Target: copper resistance protein C from unclassified Methylothermaceae, whose sequence (possibly one domain of the protein) is MRKSLLTGVLILFSQAVWSHAILVEAEPGDNQHLAKPPKQIKLRFDAAIGKRYLALAVIDKDRHRVDAGDASRDFLDPSIVTATLASPLRPGEYLVRYRVQSADGHIVTGRYRFIVGEQP
Binder: a 71-residue minibinder, whose starting sequence is QEDEDYDLTFAIIYAQDVIKKANEQGQISAEEIKEAIDYVKFFLKEEENPEAIRILREILEELKRAYARAQ

This is the structural model for those sequences.
């Protein structure tokens, strides 16, 4: 089963996993090439994320924002963050940046990119 | 070089989101607004482009007003 193209796993280790939120899965994933434009960003962390200080943005290569500014924790699973992408994304490269607060109060940031459409 | 260009763009987006949430009564705390103020000041400290400085200063002033209202 070829599922690797739709799911990426990003593990960021800086120290022991005490209360820091570590990104375990991102859809789209880091450096993933997607044939079809995704409709959302979905991030899964190894622990629950605080509801304050939550931020996520997606931009294209021309620095135009393409997410809806609606990043939020999943209602049923507070380790999951989602954000809506506006309209079908055009072919191209996109940068994702996020900020989350871990259970111990630290702000954790990360960024990655994904590509939509045929390779340039 | 490329990462530095995007860092400023994301900082501006973040600050504008904070301002928007502050204007939507009860959507953000004074502590979160203060953190955004400090973040904008960090970029202002090293910024040399006059247009970027103007934009960041306008954002900073709007954040300060929101902070005053939130206390």
């Amino acid at each position: 089963m070829r599922k690797s193209l739709l799911t990426g796993v990003l593990i960021l280790f800086s120290q022991a996993v005490w209360s820091h939120a570590i990104l375990v899965e991102a859809e789209p994933g880091d450096n993933q090439h997607l044939a079809k434009p995704p409709k959302q960003i979905k991030l899964r962390f190894d622990a629950a994320i605080g509801k304050r200080y939550l931020a996520l943005a997606v931009i294209d290569k021309d620095r135009h924002r393409v997410d809806a500014g609606d990043a939020s924790r999943d209602f049923l699973d507070p380790s999951i963050v989602t954000a809506t992408l506006a309209s079908p994304l055009r072919p191209g490269e996109y940068l994702v940046r996020y900020r989350v607060q871990s259970a111990d109060g630290h702000i954790v940031t990360g960024r990655y990119r994904f590509i939509v459409g045929e390779q340039p | 070089q490329e990462d530095e260009d995007y860092d400023l763009t994301f900082a501006i987006i973040y600050a504008q989101d904070v301002i928007k949430k502050a204007n939507e009564q009860g959507q953000i705390s004074a502590e979160e607004i203060k953190e955004a103020i400090d973040y904008v000041k960090f970029f202002l400290k090293e910024e040399e482009n006059p247009e970027a400085i103007r934009i960041l200063r306008e954002i900073l002033e709007e954040l300060k007003r929101a902070y005053a209202r939130a206390q």

No binding has been measured for anything described here; the structures and the outcomes alike are computed predictions.

**Candidate 1: D17E and Y39R**

This candidate combines D17E in the binder's first helix with Y39R in its second. Computed binding goes down sharply, and the starting design remains the running best. There, Asp17 forms a salt bridge with the target's Arg65, and Tyr39 hydrogen-bonds to the target's Arg97. With both changes made, the model no longer settles on a reliable placement, so the new contacts cannot be read. D17E keeps the negative charge, whereas Y39R sets a positive side chain near a positive one. That repulsion may contribute, but the two changes are not separated here.

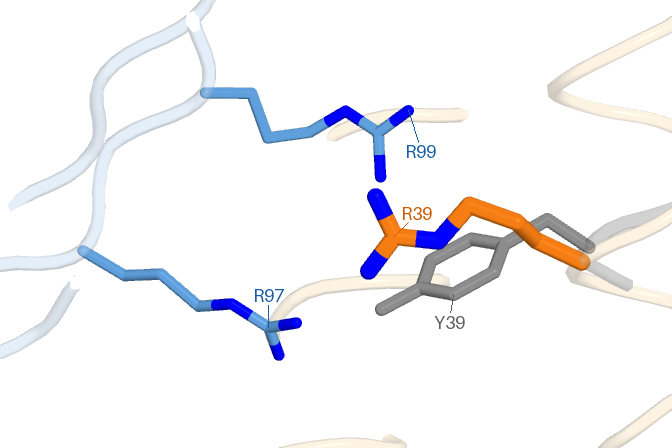
Y39R laid onto the earlier design's pose, with the old side chain in gray, the new one in orange and the target's Arg97 and Arg99 in blue. Only one of the repeated predictions is pictured each time, with dashes for its possible hydrogen bonds; some don't hold up in repeat predictions, and the text doesn't count them.

**Candidate 2: E31D**

The only change is E31D, near the start of the binder's second helix. The modelled interface improves, and Asp31 is carried forward into the running best. Glu31 forms a salt bridge with the target's Arg52, and Asp31 forms the same one. Aspartate has the same charge on a shorter side chain, so the pairing survives the loss of length. The listed contacts do not show why the shorter acid scores as the better one.

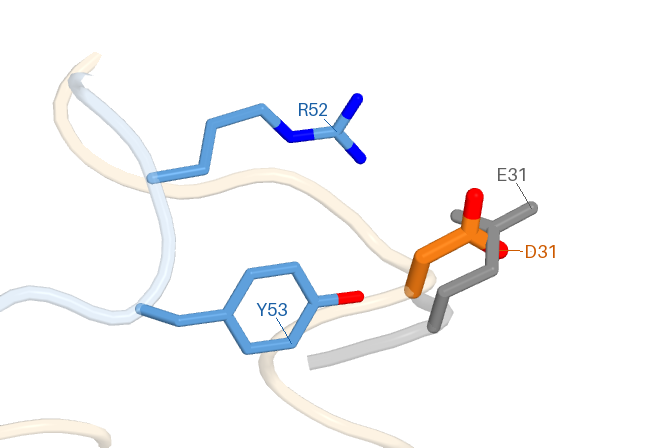
E31D near the target's Arg52 and Tyr53.

**Candidate 3: D5E and Q27D**

D5E, in the first helix, is paired with Q27D, in the loop before the second. Computed binding stays about level, and neither change is kept. In the running best, Asp5 both packs against the target's Arg63 and forms a salt bridge with it; Glu5 keeps the salt bridge but loses the packing. Gln27 has no lasting contact with the target, while Asp27 gains a salt bridge with Arg52. Elsewhere, the binder's Ile13 gains packing on the target's Ala57 and Tyr39 regains a hydrogen bond to Arg97, but Ser29 loses its hydrogen bond to Arg52. These gains and losses may roughly cancel.

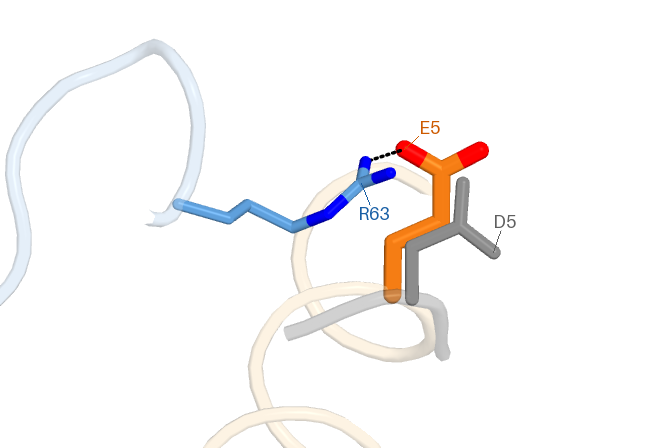
D5E, from the pair with Q27D, near the target's Arg63.

**Candidate 4: D5E and K64E**

Here D5E returns alongside K64E, in the binder's third helix. Computed binding is again essentially unchanged, and the running best stands. Glu5 keeps both the packing and the salt bridge that Asp5 has with the target's Arg63. This is plausible, since both residues are acids and differ only in length. Residue 64 has no lasting contact with the target as lysine or as glutamate, so reversing its charge leaves the listed interface untouched.

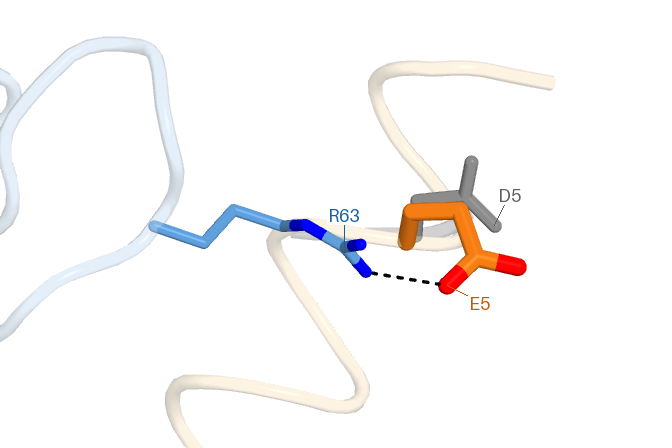
D5E, from the pair with K64E, near the target's Arg63.

**Candidate 5: T9V and E35N**

T9V alters the first helix and E35N the second. The modelled interface deteriorates badly, and both changes are dropped. In the running best, Thr9 packs against the target's Ile59 and Arg63, while Glu35 packs against Tyr53 and forms a salt bridge with Arg99. The changed binder has no dependable predicted placement. Asparagine is neutral and cannot replace the salt bridge, which probably hurts, but T9V also removes a polar group, and this candidate cannot divide the blame.

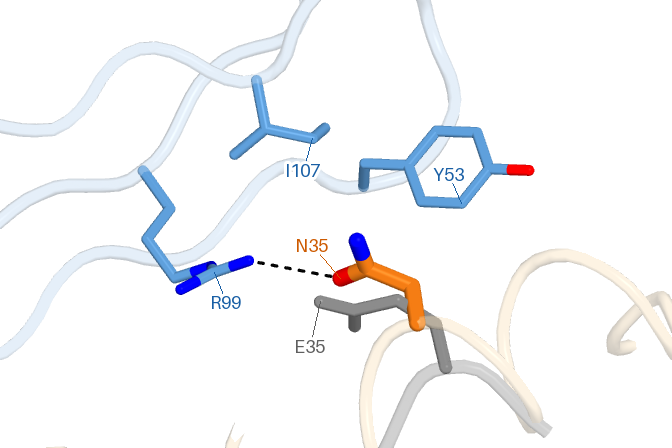
E35N near the target's Tyr53, Arg99 and Ile107.

**Candidate 6: Q1N and Q27D**

Q1N, at the binder's flexible start, is combined with Q27D in the loop before the second helix. Computed binding goes up, and both changes join the running best. Residue 1 has no lasting target contact before or after. Asp27 gains a salt bridge with the target's Arg52, and its backbone also hydrogen-bonds to that arginine. Tyr39 gains a hydrogen bond to Arg97, while Asp7 loses its salt bridge with Arg97 and Ser29 its hydrogen bond to Arg52. A negative charge beside Arg52 is a likely help, yet Q27D brought no gain when paired with D5E, so the credit stays with the pair.

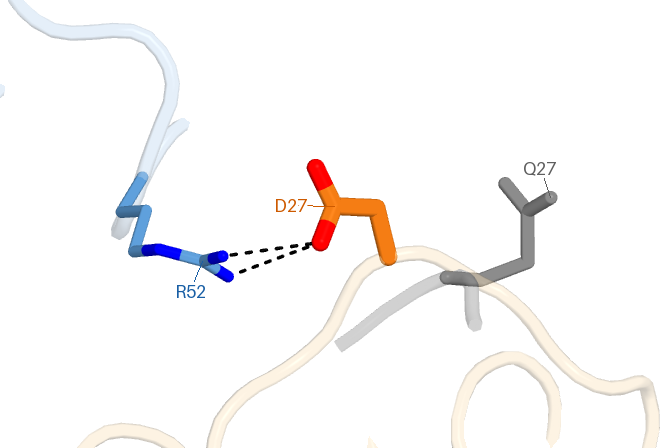
Q27D near the target's Arg52.

**Candidate 7: I13H**

I13H is a single change in the middle of the first helix. Computed binding falls steeply, and Ile13 stays. In the running best, Ile13 packs against the target's Ala57 and against Arg65. With histidine there, the prediction gives no trustworthy placement. Histidine is more polar than isoleucine and so probably a poorer partner for a greasy neighbor such as Ala57.

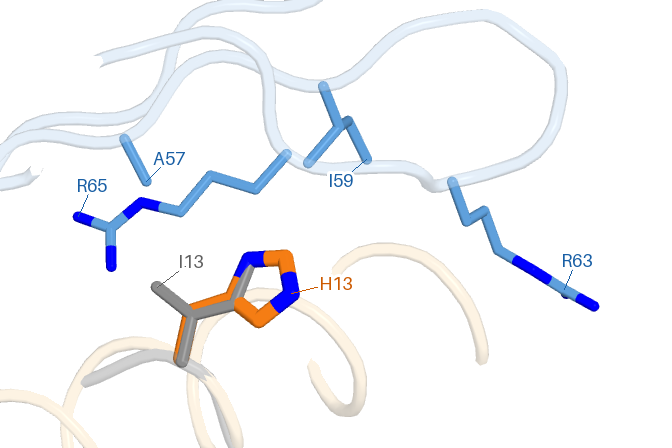
I13H laid onto the earlier design's pose, near the target's Ala57, Ile59, Arg63 and Arg65.

**Candidate 8: E32M**

E32M replaces an acid in the second helix with an uncharged side chain. The modelled interface is much worse, and Glu32 is retained. Glu32 does several jobs: it packs against the target's Arg52 and Tyr53, forms a salt bridge with Arg52, and its side chain hydrogen-bonds to the backbone of Tyr53. Met32 keeps only the packing on Tyr53. Asp7 regains a salt bridge with Arg97, but Asp27 loses its backbone hydrogen bond to Arg52. Methionine has neither the charge nor the polar group needed for the lost contacts, which likely accounts for much of the drop.

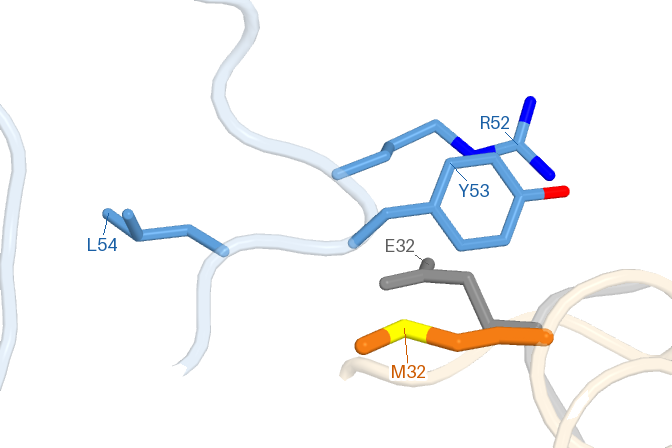
E32M near the target's Arg52, Tyr53 and Leu54.

**Candidate 9: Y6V**

Y6V trims a large aromatic residue in the first helix to a small aliphatic one. The modelled interface improves, and Val6 enters the running best. Tyr6 packs against the target's Ile59, Arg63 and Leu95; Val6 keeps only Leu95. Valine is a natural match for leucine, since both are hydrophobic, but that does not explain why fewer contacts should score better. The gain is a reminder that a longer contact list is not always a stronger predicted interface.

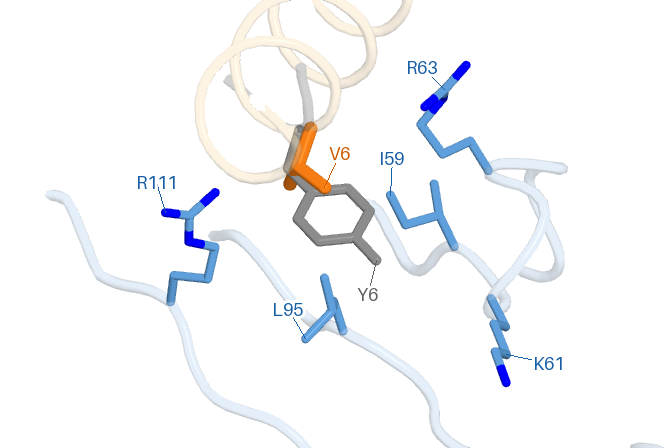
Y6V near the target's Ile59, Lys61, Arg63, Leu95 and Arg111.

**Candidate 10: E35R**

E35R reverses the charge at a second-helix position. Computed binding drops heavily, and the running best keeps Glu35. That residue packs against the target's Tyr53 and forms a salt bridge with Arg99. With Arg35, no placement is predicted with confidence. Two positive side chains repel each other, so putting an arginine where Arg99 had an acidic partner is a probable cause.

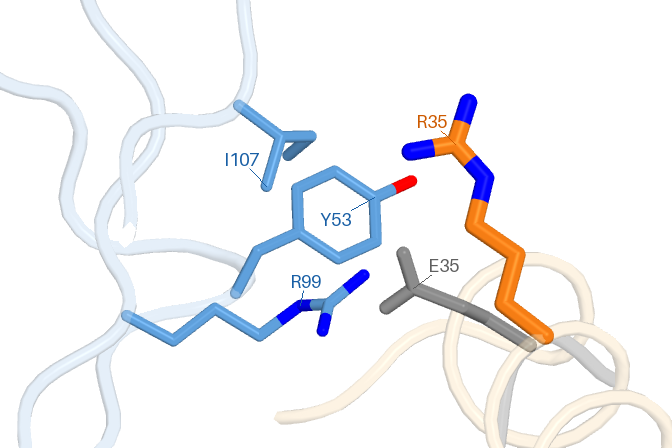
E35R near the target's Tyr53, Arg99 and Ile107.

**Candidate 11: V6Y and Y14I**

V6Y restores the original tyrosine while Y14I removes another, both in the first helix. The modelled interface deteriorates strongly, and neither change is adopted. Tyr6 recovers its packing on the target's Ile59, Arg63 and Leu95. Ile14 still packs against Ala55 but loses Arg99, which Tyr14 also touches. The whole binder shifts: Phe10 gives up Ile59 and moves onto Ala55, Leu56 and Tyr98, while Asp5 and Thr9 lose their packing on Arg63. The restored contacts at position 6 do not make up for the rest, though the pair alone cannot show which change does the harm.

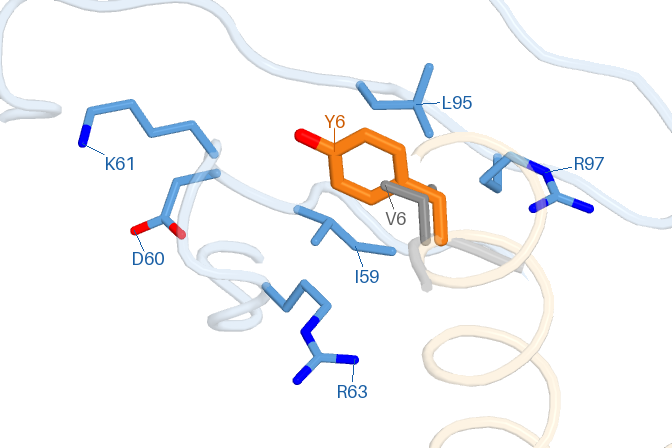
V6Y, with the old binder laid onto the new pose, near the target's Ile59, Asp60, Lys61, Arg63, Leu95 and Arg97.

**Candidate 12: E35D**

E35D keeps the acid in the second helix but shortens it. Computed binding goes down, plainly though less drastically than with E35R, and Glu35 remains. Asp35 still packs against the target's Tyr53 and still pairs with Arg99, so its own contacts do not explain the loss. Around it, Phe10 leaves Ile59 and Leu95 for Tyr98 and Arg99, Thr9 loses Arg63, and Ile13 gains Ile59. Perhaps the shorter side chain makes the same contacts only at the expense of others.

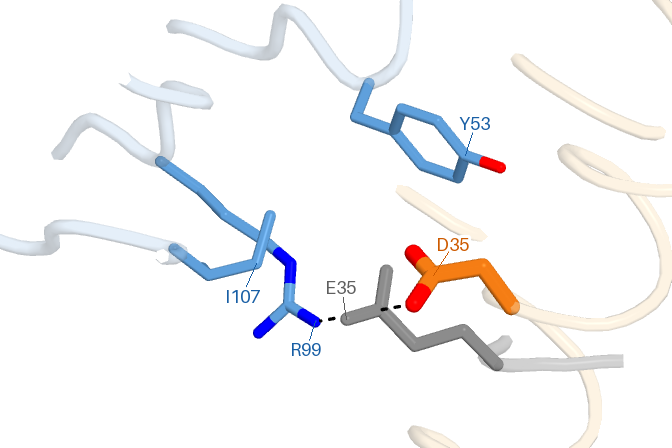
E35D near the target's Tyr53, Arg99 and Ile107.

**Candidate 13: D5E**

D5E is now tried by itself in the first helix. Computed binding does not move appreciably, and Asp5 stays. In the current running best, Asp5 only packs against the target's Arg63; Glu5 packs there too and adds a salt bridge. The extra pairing brings no visible benefit, in keeping with the level results when D5E came with other changes.

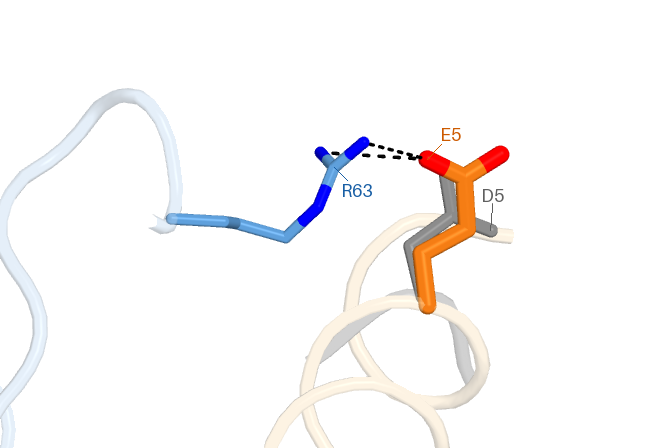
D5E, as a single change, near the target's Arg63.

**Candidate 14: Y14I**

Y14I is tested alone, with Val6 left in place. The modelled interface is again far worse, and Tyr14 is kept. Ile14 holds on to the target's Ala55 but loses the packing on Arg99. An aromatic ring can interact favorably with a positively charged arginine in a way isoleucine cannot, which probably matters here. The result also shows that Y14I is enough on its own to cause a large loss, without V6Y.

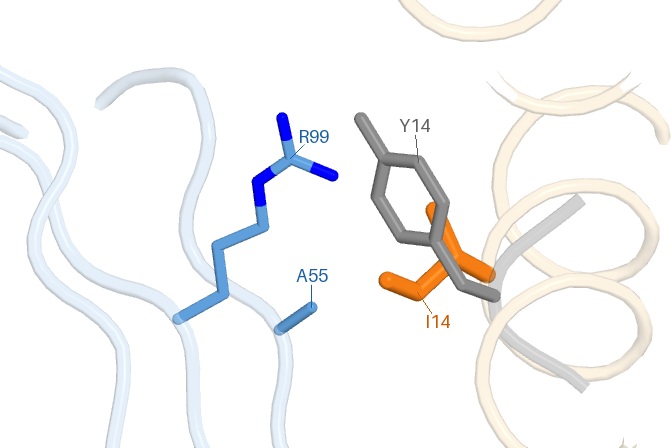
Y14I near the target's Ala55 and Arg99.

**Candidate 15: E4K**

E4K reverses a charge near the start of the first helix. Computed binding holds steady, and the running best is unchanged. Neither Glu4 nor Lys4 has a lasting contact with the target, so the flat result fits a position outside the interface.

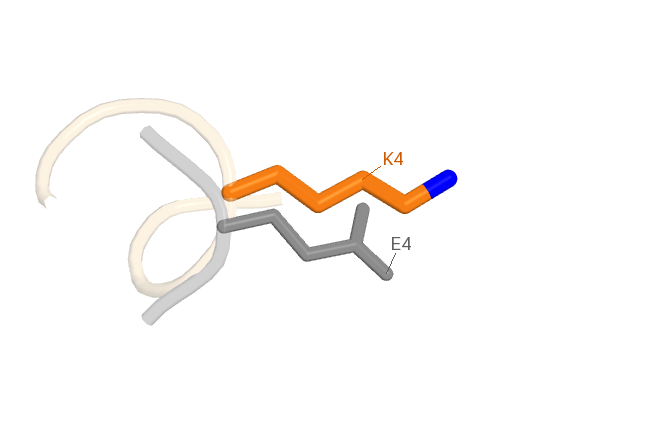
E4K, with no target residue close enough to be drawn.

**Candidate 16: T9L**

T9L exchanges a small polar residue in the first helix for a larger hydrophobic one. Computed binding goes down, and Thr9 is retained. Both residues pack against the target's Ile59 and Arg63, but Thr9 also hydrogen-bonds to Arg63, and leucine, with no polar group in its side chain, does not. Losing that bond is the likeliest reason for the decline.

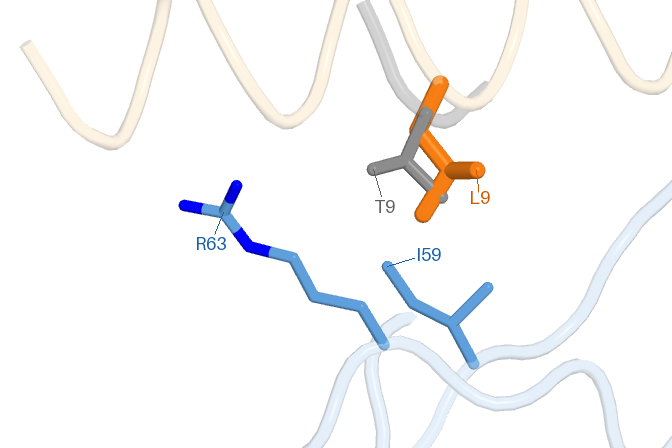
T9L near the target's Ile59 and Arg63.

**The best design and what the target favors**

The overall best is the running best set by Y6V, which carries Q1N, Y6V, Q27D and E31D, and its predicted binding is far better than the starting design's: NEDEDVDLTFAIIYAQDVIKKANEQGDISADEIKEAIDYVKFFLKEEENPEAIRILREILEELKRAYARAQ

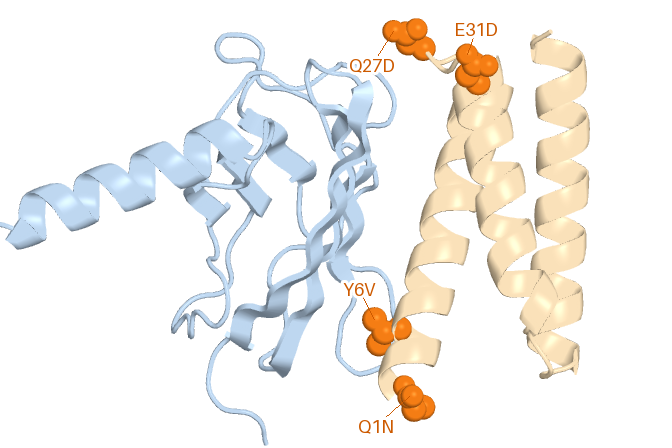
The whole final complex, with the target in pale blue, the binder in pale orange and the side chains that differ from the start as orange spheres.

The predictions favor a binder that answers this target's many arginines with well-placed acids and an aromatic ring, and its small hydrophobic patches with greasy side chains.

In the second helix, position 35 favors glutamate, facing Tyr53 and Arg99: aspartate is worse and arginine far worse. Position 32 also favors glutamate, for Arg52 and the backbone of Tyr53; methionine is a poor substitute.

In the first helix, position 14 favors tyrosine, against Ala55 and Arg99. Position 13 favors isoleucine over histidine, and position 9 favors threonine over leucine. Position 6 does better with valine than with tyrosine, against Leu95. Position 5 accepts either acid near Arg63.

Around Arg52, aspartate at 31 is favored over glutamate. Aspartate at 27 is promising but unproven, having helped only together with Q1N. Neither shows a lasting target contact in the final model, so their benefit is not fully explained. Positions 17 and 39 were changed only together, so their separate needs remain open.

The changes to avoid are a positive charge facing Arg99, the loss of the acid at 32 or the ring at 14, and bulk added for its own sake.